A phenylalanine on a helix, its broad aromatic ring available to a partner, marks this site on the target, the TACO1/YebC-like second and third domain-containing protein from Mesangiospermae. The binder is a nanobody. All structures and outcomes here are computed, and none comes from a laboratory measurement.

The target sequence, possibly just one domain of the protein: MSNMVLAAVLEKAKELDVPKEILERNIKRASEKGQEAYFEKIYEVYGFGGVSMVIEVLTDKITRSVATVREVVKDHGAKMADPGSVLFKFRRARVVNIKVIDADKDQLLAIALDAGAEDVIEPPISEDDSDEDRSESYYKIVSSTENYATILAKLREEGINFETDNGSELLPITTIEVDDEAMDLNRELMSKLLELDDVDAVYTDQK

The starting nanobody: QVQLVESGGGLVQPGRSLRLSCAASGYTFSELVMAWYRQAPGKQRELVASINPHGETAYADSVKGRFTISRDNGKNTVYLQMNSLKPEDTAVYYCNVHSTDYWGQGTQVTVSS

The predicted pose of the binder on its target:
Amino acid sequence: MSNMVLAAVLEKAKELDVPKEILERNIKRASEKGQEAYFEKIYEVYGFGGVSMVIEVLTDKITRSVATVREVVKDHGAKMADPGSVLFKFRRARVVNIKVIDADKDQLLAIALDAGAEDVIEPPISEDDSDEDRSESYYKIVSSTENYATILAKLREEGINFETDNGSELLPITTIEVDDEAMDLNRELMSKLLELDDVDAVYTDQK
Amino acid sequence: QVQLVESGGGLVQPGRSLRLSCAASGYTFSELVMAWYRQAPGKQRELVASINPHGETAYADSVKGRFTISRDNGKNTVYLQMNSLKPEDTAVYYCNVHSTDYWGQGTQVTVSS
């Protein structure tokens, strides 16, 4: 029994624990050309203060990625969540990331208004970074699929550097606020998860 | 063959209620995150509500307190109860396996005086 619609859903819905047969077929195809197969996986985590996290992983070995993520989560006193337990609180959106060193906020707002963007999200303000590391902060332009290409074209016209490799992120449907202790614990956990080689992104509903 | 079939849409006056249903054939929803989306004319499709296998839910701000997503795994069905309908709720409503490109055909909801 094959259903082309179901097969397409499963192929695109990696966060739904794609059946092992499909994963094994993809591995065979990549290995046939002498290239390693890479898998996209999502892990879900309960953080502190009711905060949730979604971890996107790109890995050539699923067992290593789950073990390393689980170890970091456990070492920080957080908990791995069952599939689906956290993901329902997020939505996928088209996103352009621009480093704060590459553009002025007002310039980006003007472009976003002109191109029809949904939102421009500022990085967290600067209490902790009055003393450092702007290269790790990004503006995010949130977009519909229809307007995404227009936004990229406007950024190119203005000579603004931006990141295009995924064009999509998980955004929380609702953010939550937590006290400073929980916020610091969550930030430390996210920082350590992002240090892992297999981890591409960590998303959270912490404000 | 797997199909998602939405039903329950219609034309209603503001302030009234509708209940949408989404049934699957050929596959079981019980371990999947399911969602309702809507698309108004000239707008992008937007998330309305989602529900996980354990019955936990999330809602877009525009519908919080008015809409309730639920599931009946025994009937392989997901519901959207829509109360206090407003003209801005007019859209085609889609059932979806959350965060995938797999969509049903949709059901039209029109709220007008």
């Amino acid at each position: 029994m094959s259903n082309m619609v179901l097969a397409a859903v499963l192929e695109k819905a990696k966060e739904l624990d794609v059946p092992k047969e499909i994963l094994e077929r993809n591995i065979k195809r990549a290995s046939e050309k002498g290239q390693e197969a890479y898998f996209e996986k999502i892990y879900e985590v309960y953080g502190f203060g009711g905060v949730s996290m979604v971890i996107e992983v790109l890995t050539d070995k699923i067992t290593r990625s789950v073990a390393t993520v689980r170890e970091v989560v456990k070492d920080h006193g957080a908990k791995m969540a069952d599939p689906g337990s956290v993901l329902f609180k997020f939505r996928r959106a088209r996103v352009v990331n621009i480093k704060v060193i590459d553009a002025d906020k007002d310039q980006l707002l003007a472009i976003a208004l002109d191109a029809g963007a949904e939102d421009v999200i500022e990085p967290p303000i600067s209490e902790d970074d009055s003393d450092e590391d702007r290269s790790e902060s990004y503006y995010k332009i949130v977009s519909s699929t229809e307007n995404y290409a227009t936004i990229l074209a406007k950024l190119r016209e203005e000579g603004i550097n931006f990141e295009t490799d995924n064009g999509s992120e998980l955004l929380p449907i609702t953010t939550i606020e937590v006290d400073d202790e929980a916020m610091d614990l969550n930030r430390e956990l996210m920082s350590k998860l992002l240090e892992l080689d297999d981890v591409d992104a960590v998303y959270t509903d912490q404000k | 063959q797997v199909q998602l079939v939405e039903s329950g849409g219609g034309l209603v006056q503001p302030g009234r209620s509708l209940r949408l249903s989404c049934a699957a054939s050929g596959y079981t929803f019980s371990e999947l995150v399911m969602a309702w989306y809507r698309q108004a004319p000239g707008k992008q499709r937007e998330l309305v509500a989602s529900i996980n296998p354990h019955g936990e839910t999330a809602y877009a701000d525009s519908v919080k307190g008015r809409f309730t997503i639920s599931r009946d795994n025994g009937k392989n069905t997901v519901y959207l109860q829509m109360n206090s309908l407003k003209p801005e709720d007019t859209a085609v409503y889609y059932c979806n396996v959350h965060s995938t490109d797999y969509w049903g055909q949709g059901t039209q909801v029109t709220v007008s005086s």

Numbering runs sequentially along each chain and follows no antibody scheme. The phenylalanine is target F88, and binder V33, S50, N52, E56 and A58 gather around it. Nearby, binder H98 hydrogen-bonds to the backbone of target F90, while framework residues Q44 and L47 touch target S144 and I173, respectively. Each mutant is compared with the baseline, the best design so far, which is initially this nanobody.

## Glutamine at 56

What happens when E56Q turns a glutamate in the binder's CDR2 into its amide? The mutant is predicted to bind worse. E56 lies against target F88, but with Q56 the nanobody cannot be placed reliably. Since the two side chains are nearly the same shape, the lost charge may matter, although E56 shows no salt bridge.

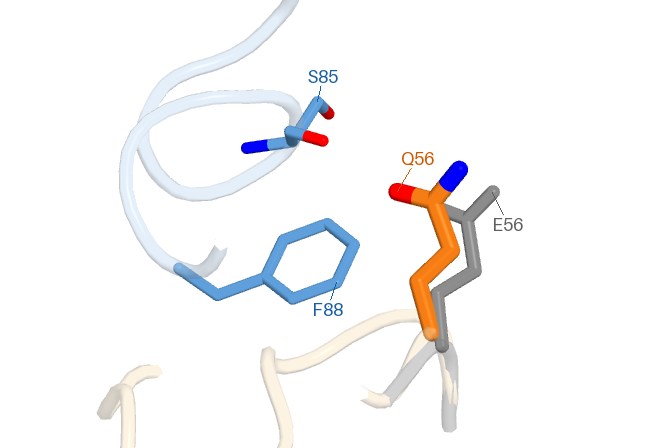
E56Q laid onto the baseline pose near target S85 and F88, with the old side chain gray, the new one orange and target residues blue. Dashes in these pictures mark polar contacts in a single prediction; only those that persist from model to model count as bonds in the text.

## Histidine at 56

How does a ring fare at the same position, in E56H? Predicted affinity falls. Histidine could in principle stack on target F88, where the glutamate rests, but no dependable pose emerges to show it doing so.

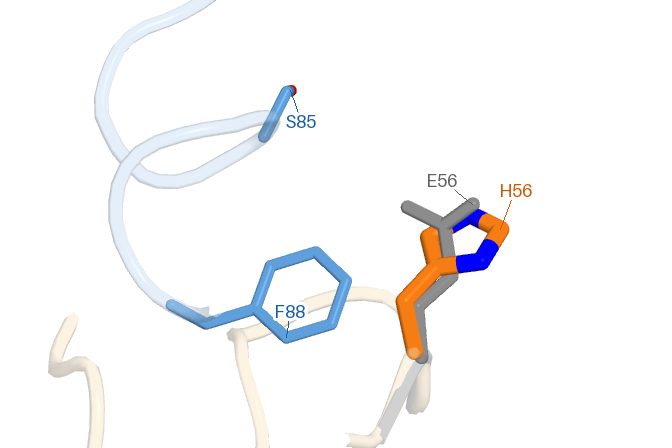
E56H overlaid on the baseline pose, with target S85 and F88.

## Glutamate at 98

What does H98E do in the binder's CDR3? It lowers predicted affinity. H98 hydrogen-bonds to the backbone of target F90, in a strand, whereas the E98 complex is too uncertain to read. Glutamate has neither histidine's flat ring nor its side-chain hydrogen-bond donor, and either loss could count.

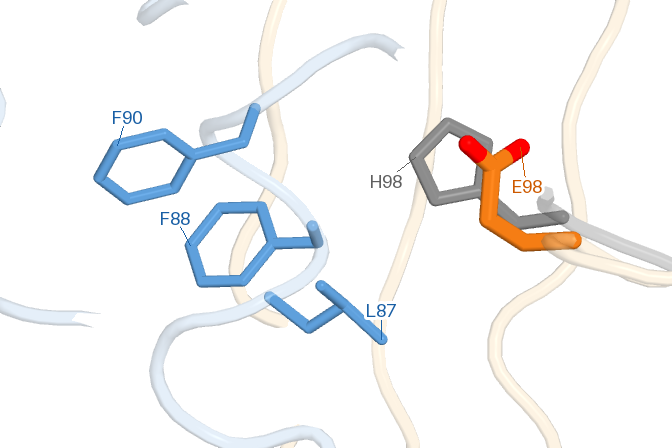
H98E superimposed on the baseline pose beside target L87, F88 and F90.

## Glycine at 50

What follows when S50G removes a side chain from CDR2? The nanobody is predicted to bind worse. S50 both touches target F88 and hydrogen-bonds to its backbone. Glycine has no hydroxyl and leaves a gap, which may be why this mutant finds no convincing position on the target.

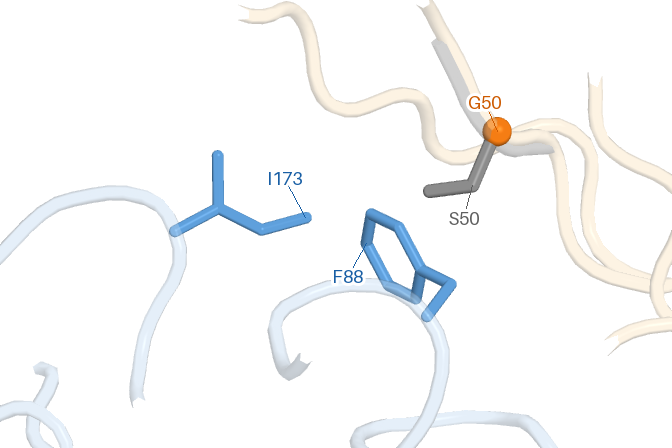
S50G set on the baseline pose, with target F88 and I173.

## Serine at 58

How does the added hydroxyl of A58S, also in CDR2, affect the design? Predicted affinity drops. The methyl group of A58 sits against target F88, and with serine the placement becomes doubtful. A polar group may be costly here, since it would shed water to face a nonpolar ring.

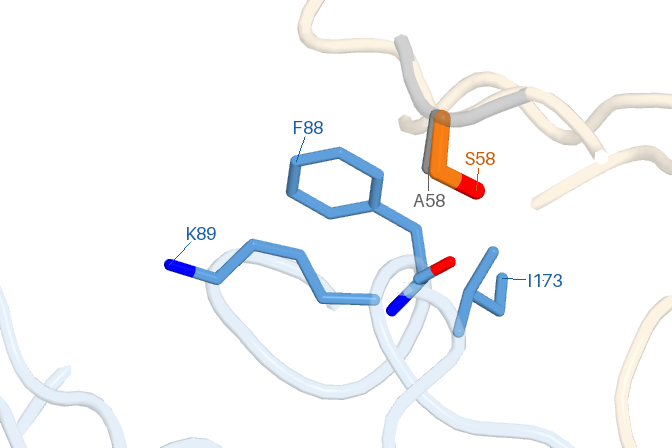
A58S laid onto the baseline pose near target F88, K89 and I173.

## Phenylalanine at 56

What if E56F puts a hydrophobic aromatic group in CDR2? This mutant is predicted to bind worse. The glutamate's contact with target F88 gives way to an uncertain pose, with no evidence that the rings pair up. Like glutamine and histidine, phenylalanine lacks the negative charge.

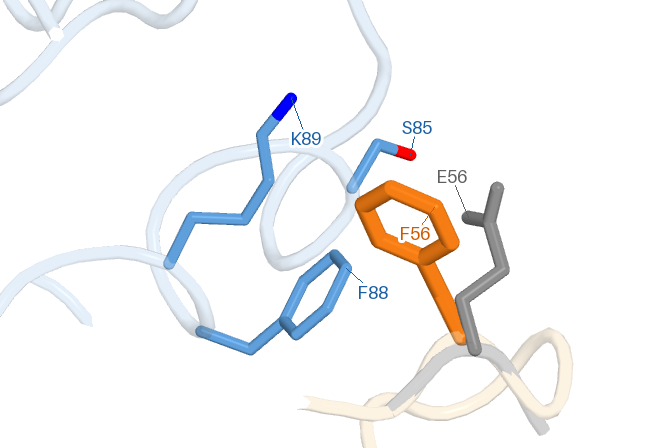
E56F overlaid on the baseline pose, with target S85, F88 and K89.

## Leucine at 50

Where does S50L, a larger and greasier side chain in CDR2, leave the design? Predicted affinity falls. Leucine cannot make a side-chain hydrogen bond to the backbone of target F88 as serine can, and its bulk may crowd the ring. With no trustworthy pose this remains an inference, but glycine and leucine both lack the hydroxyl.

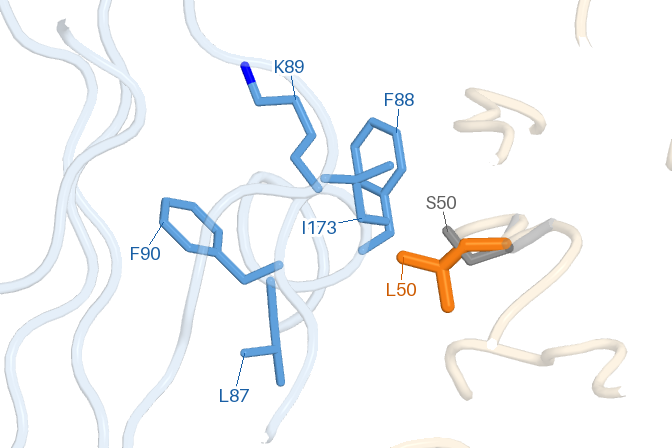
S50L superimposed on the baseline pose among target L87, F88, K89, F90 and I173.

## Phenylalanine at 98

What comes of exchanging one ring for another in CDR3, with H98F? The nanobody is predicted to bind worse. H98 bonds to the backbone of target F90, while the mutant has no well-defined binding position. Together with H98E, this suggests that neither polarity nor a ring is enough alone, and histidine offers both.

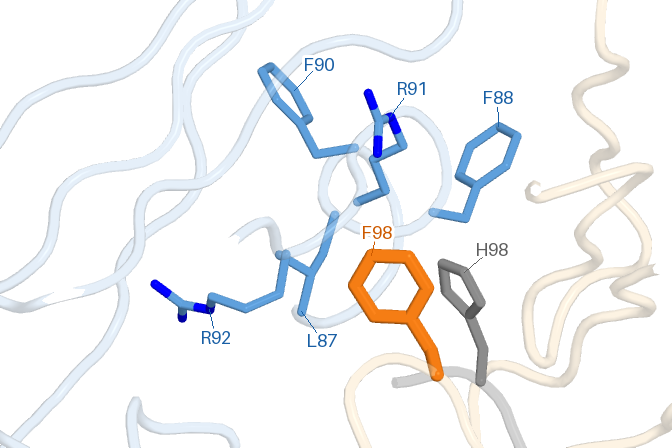
H98F with target L87, F88, F90, R91 and R92.

## Glutamate at 101

What does lengthening a CDR3 acid by one carbon, D101E, bring? Predicted affinity declines. D101 has no lasting contact with the target, yet the mutant's pose is unreliable. The contacts do not explain this result. The starting design remains the baseline.

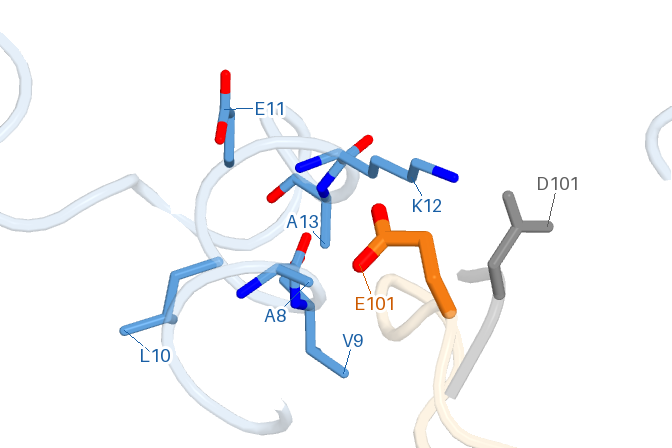
D101E laid onto the baseline pose near target residues A8 through A13.

## Glycine at 99 and valine at 102

How do S99G and Y102V act together in CDR3? Predicted affinity rises sharply, and this mutant becomes the baseline. Binder position 99 makes no steady contact before or after. Y102 leans on target V9, a contact that V102 gives up, and the nanobody shifts its pose.

Glycine allows more backbone conformations and valine is smaller than tyrosine, so the loop may let the nanobody settle differently. Because the substitutions arrive together, neither can be given the credit.

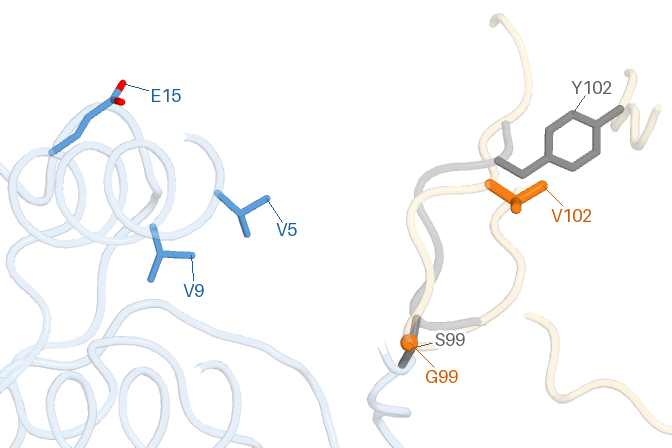
S99G and Y102V, with target V5, V9 and E15.

## Threonine at 50

What does the extra methyl group of S50T do in CDR2? The mutant is predicted to bind better, and the substitution is carried forward. Like serine, T50 touches target F88 and hydrogen-bonds to its backbone. Elsewhere, binder framework residue K64 gains a hydrogen bond to target T174.

Threonine keeps the hydroxyl that glycine and leucine lack, and its methyl may fill the space more snugly. A small hydroxyl-bearing side chain fits all the results here, though the other two were tested on the starting design.

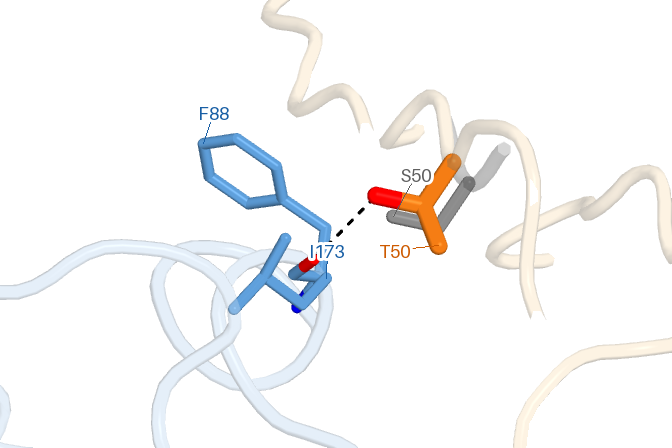
S50T beside target F88 and I173.

## Aspartate at 99

What happens when G99D places an acid in CDR3? Predicted affinity rises, making this the new baseline. Where G99 has no steady partner, D99 forms a salt bridge with target R92, on the same strand as F90. Binder H98 also comes to rest against target L87. Pairing the carboxylate with the positive arginine probably steadies the loop against the target.

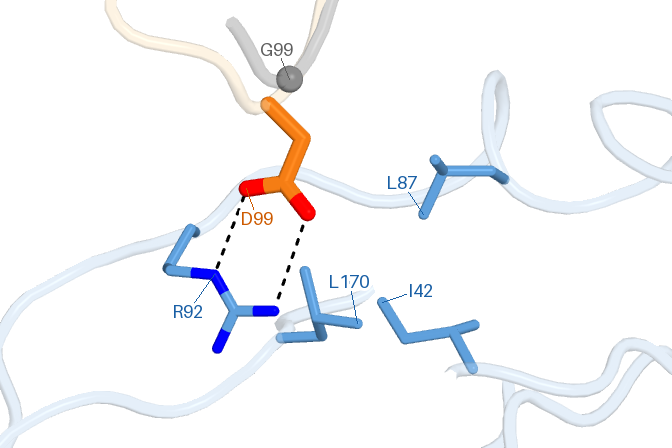
G99D with target I42, L87, R92 and L170.

## Glutamine at 99

How does a longer, neutral side chain compare, in D99Q? The mutant is predicted to bind far worse. Q99 touches target L87 and hydrogen-bonds to the backbone of F90, but the salt bridge to R92 is gone. Binder H98 loses its contact with L87, and binder N52 loses a hydrogen bond that it makes to the backbone of target S85 in the baseline.

Glutamine's new contacts apparently cannot make up for these losses. Aspartate stays, and its charge and short reach may both matter.

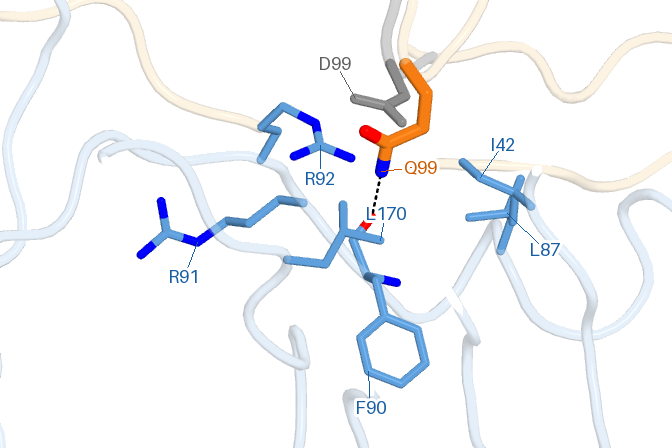
D99Q among target I42, L87, F90, R91, R92 and L170.

## Tyrosine at 53

What results when P53Y swaps a CDR2 proline for a large aromatic residue? Predicted affinity falls steeply. P53 rests against G84 in a target loop. Y53 keeps that contact, reaches target P83, and hydrogen-bonds to both the P83 backbone and S85. Binder H98 gains a bond to the backbone of target L87, but binder N52 loses its bond to the S85 backbone.

Added contacts need not raise predicted affinity. Proline's rigidity may hold CDR2 in a shape that positions N52, whose bond also disappears with D99Q.

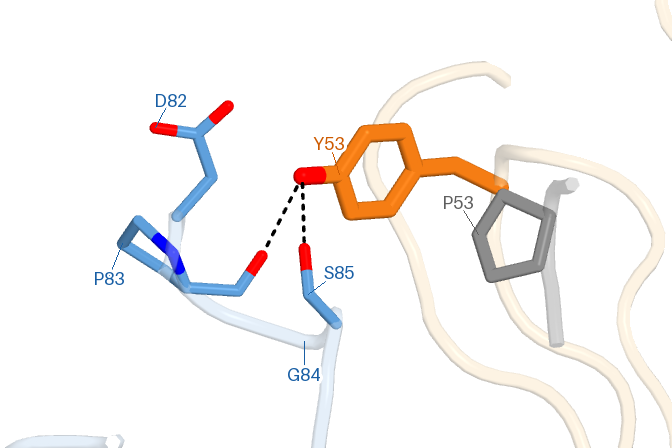
P53Y next to target D82, P83, G84 and S85.

## Leucine at 51 and phenylalanine at 59

What is the combined effect of I51L and Y59F in CDR2? Predicted affinity is essentially unchanged, and the baseline stands. I51 only grazes target F88, and L51 has no steady contact. Y59 brushes target I173 and T174, while F59 brushes just I173. Binder H54 gains a hydrogen bond to target S85. Both substitutions are conservative and peripheral, which may explain the tolerance, though opposing effects could also cancel.

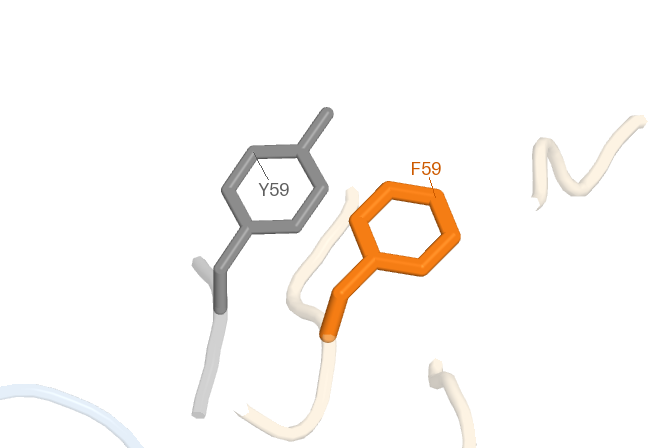
Y59F, with no target residue near enough to be drawn.

## Isoleucine at 56

How does the branched hydrocarbon of E56I serve in CDR2? The nanobody is predicted to bind much worse. E56 lies along target F88, whereas the I56 mutant cannot be positioned with any certainty. Amide, aromatic and aliphatic replacements all lower predicted affinity, pointing to a role for the acid that its contact with F88 does not explain.

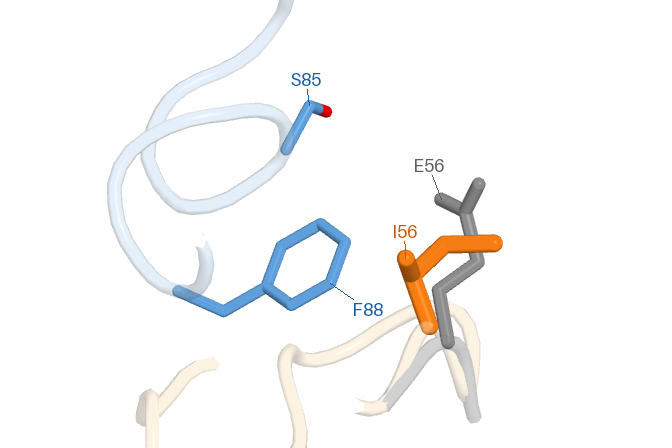
E56I overlaid on the baseline pose, with target S85 and F88.

## The design and its target

The best design is the baseline reached with G99D. It differs from the start by S50T, S99D and Y102V, is predicted to bind far better, and has a confidently modelled interface.

Its sequence: QVQLVESGGGLVQPGRSLRLSCAASGYTFSELVMAWYRQAPGKQRELVATINPHGETAYADSVKGRFTISRDNGKNTVYLQMNSLKPEDTAVYYCNVHDTDVWGQGTQVTVSS

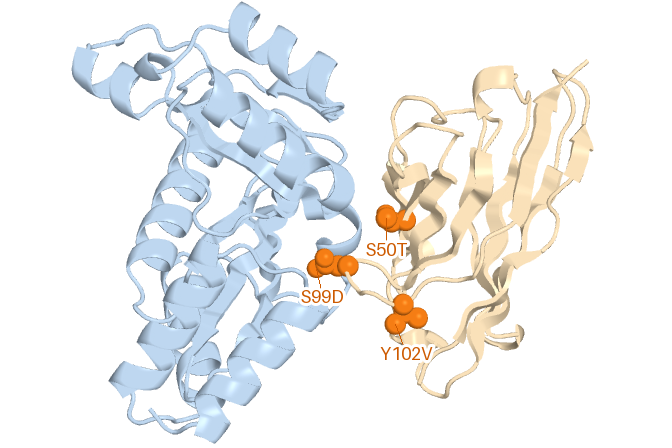
The whole final complex, with the target pale blue, the binder pale orange and the side chains that differ from the start as orange spheres.

The predictions favor a close fit around target F88, supplied by binder V33, T50, N52, E56 and A58. Position 50 does best with threonine, small and able to bond to the F88 backbone. Position 56 prefers glutamate to every replacement tried, and 58 prefers alanine to serine. Proline at 53, against target G84, may help N52 keep its bond to S85.

In CDR3, the predictions favor histidine at 98, meeting target L87 and the F90 backbone, and a short acid at 99 to pair with target R92. Valine at 102 belongs to the best design but is never tested alone. Framework residues Q44, L47 and K64, none of them varied, extend the interface to target S144, R91, I173 and T174.

The changes to avoid, by these predictions, are removing the hydroxyl at 50, neutralizing the acids at 56 or 99, replacing H98 with glutamate or phenylalanine, lengthening D101, and putting bulky side chains at 50 or 53 simply to add contact.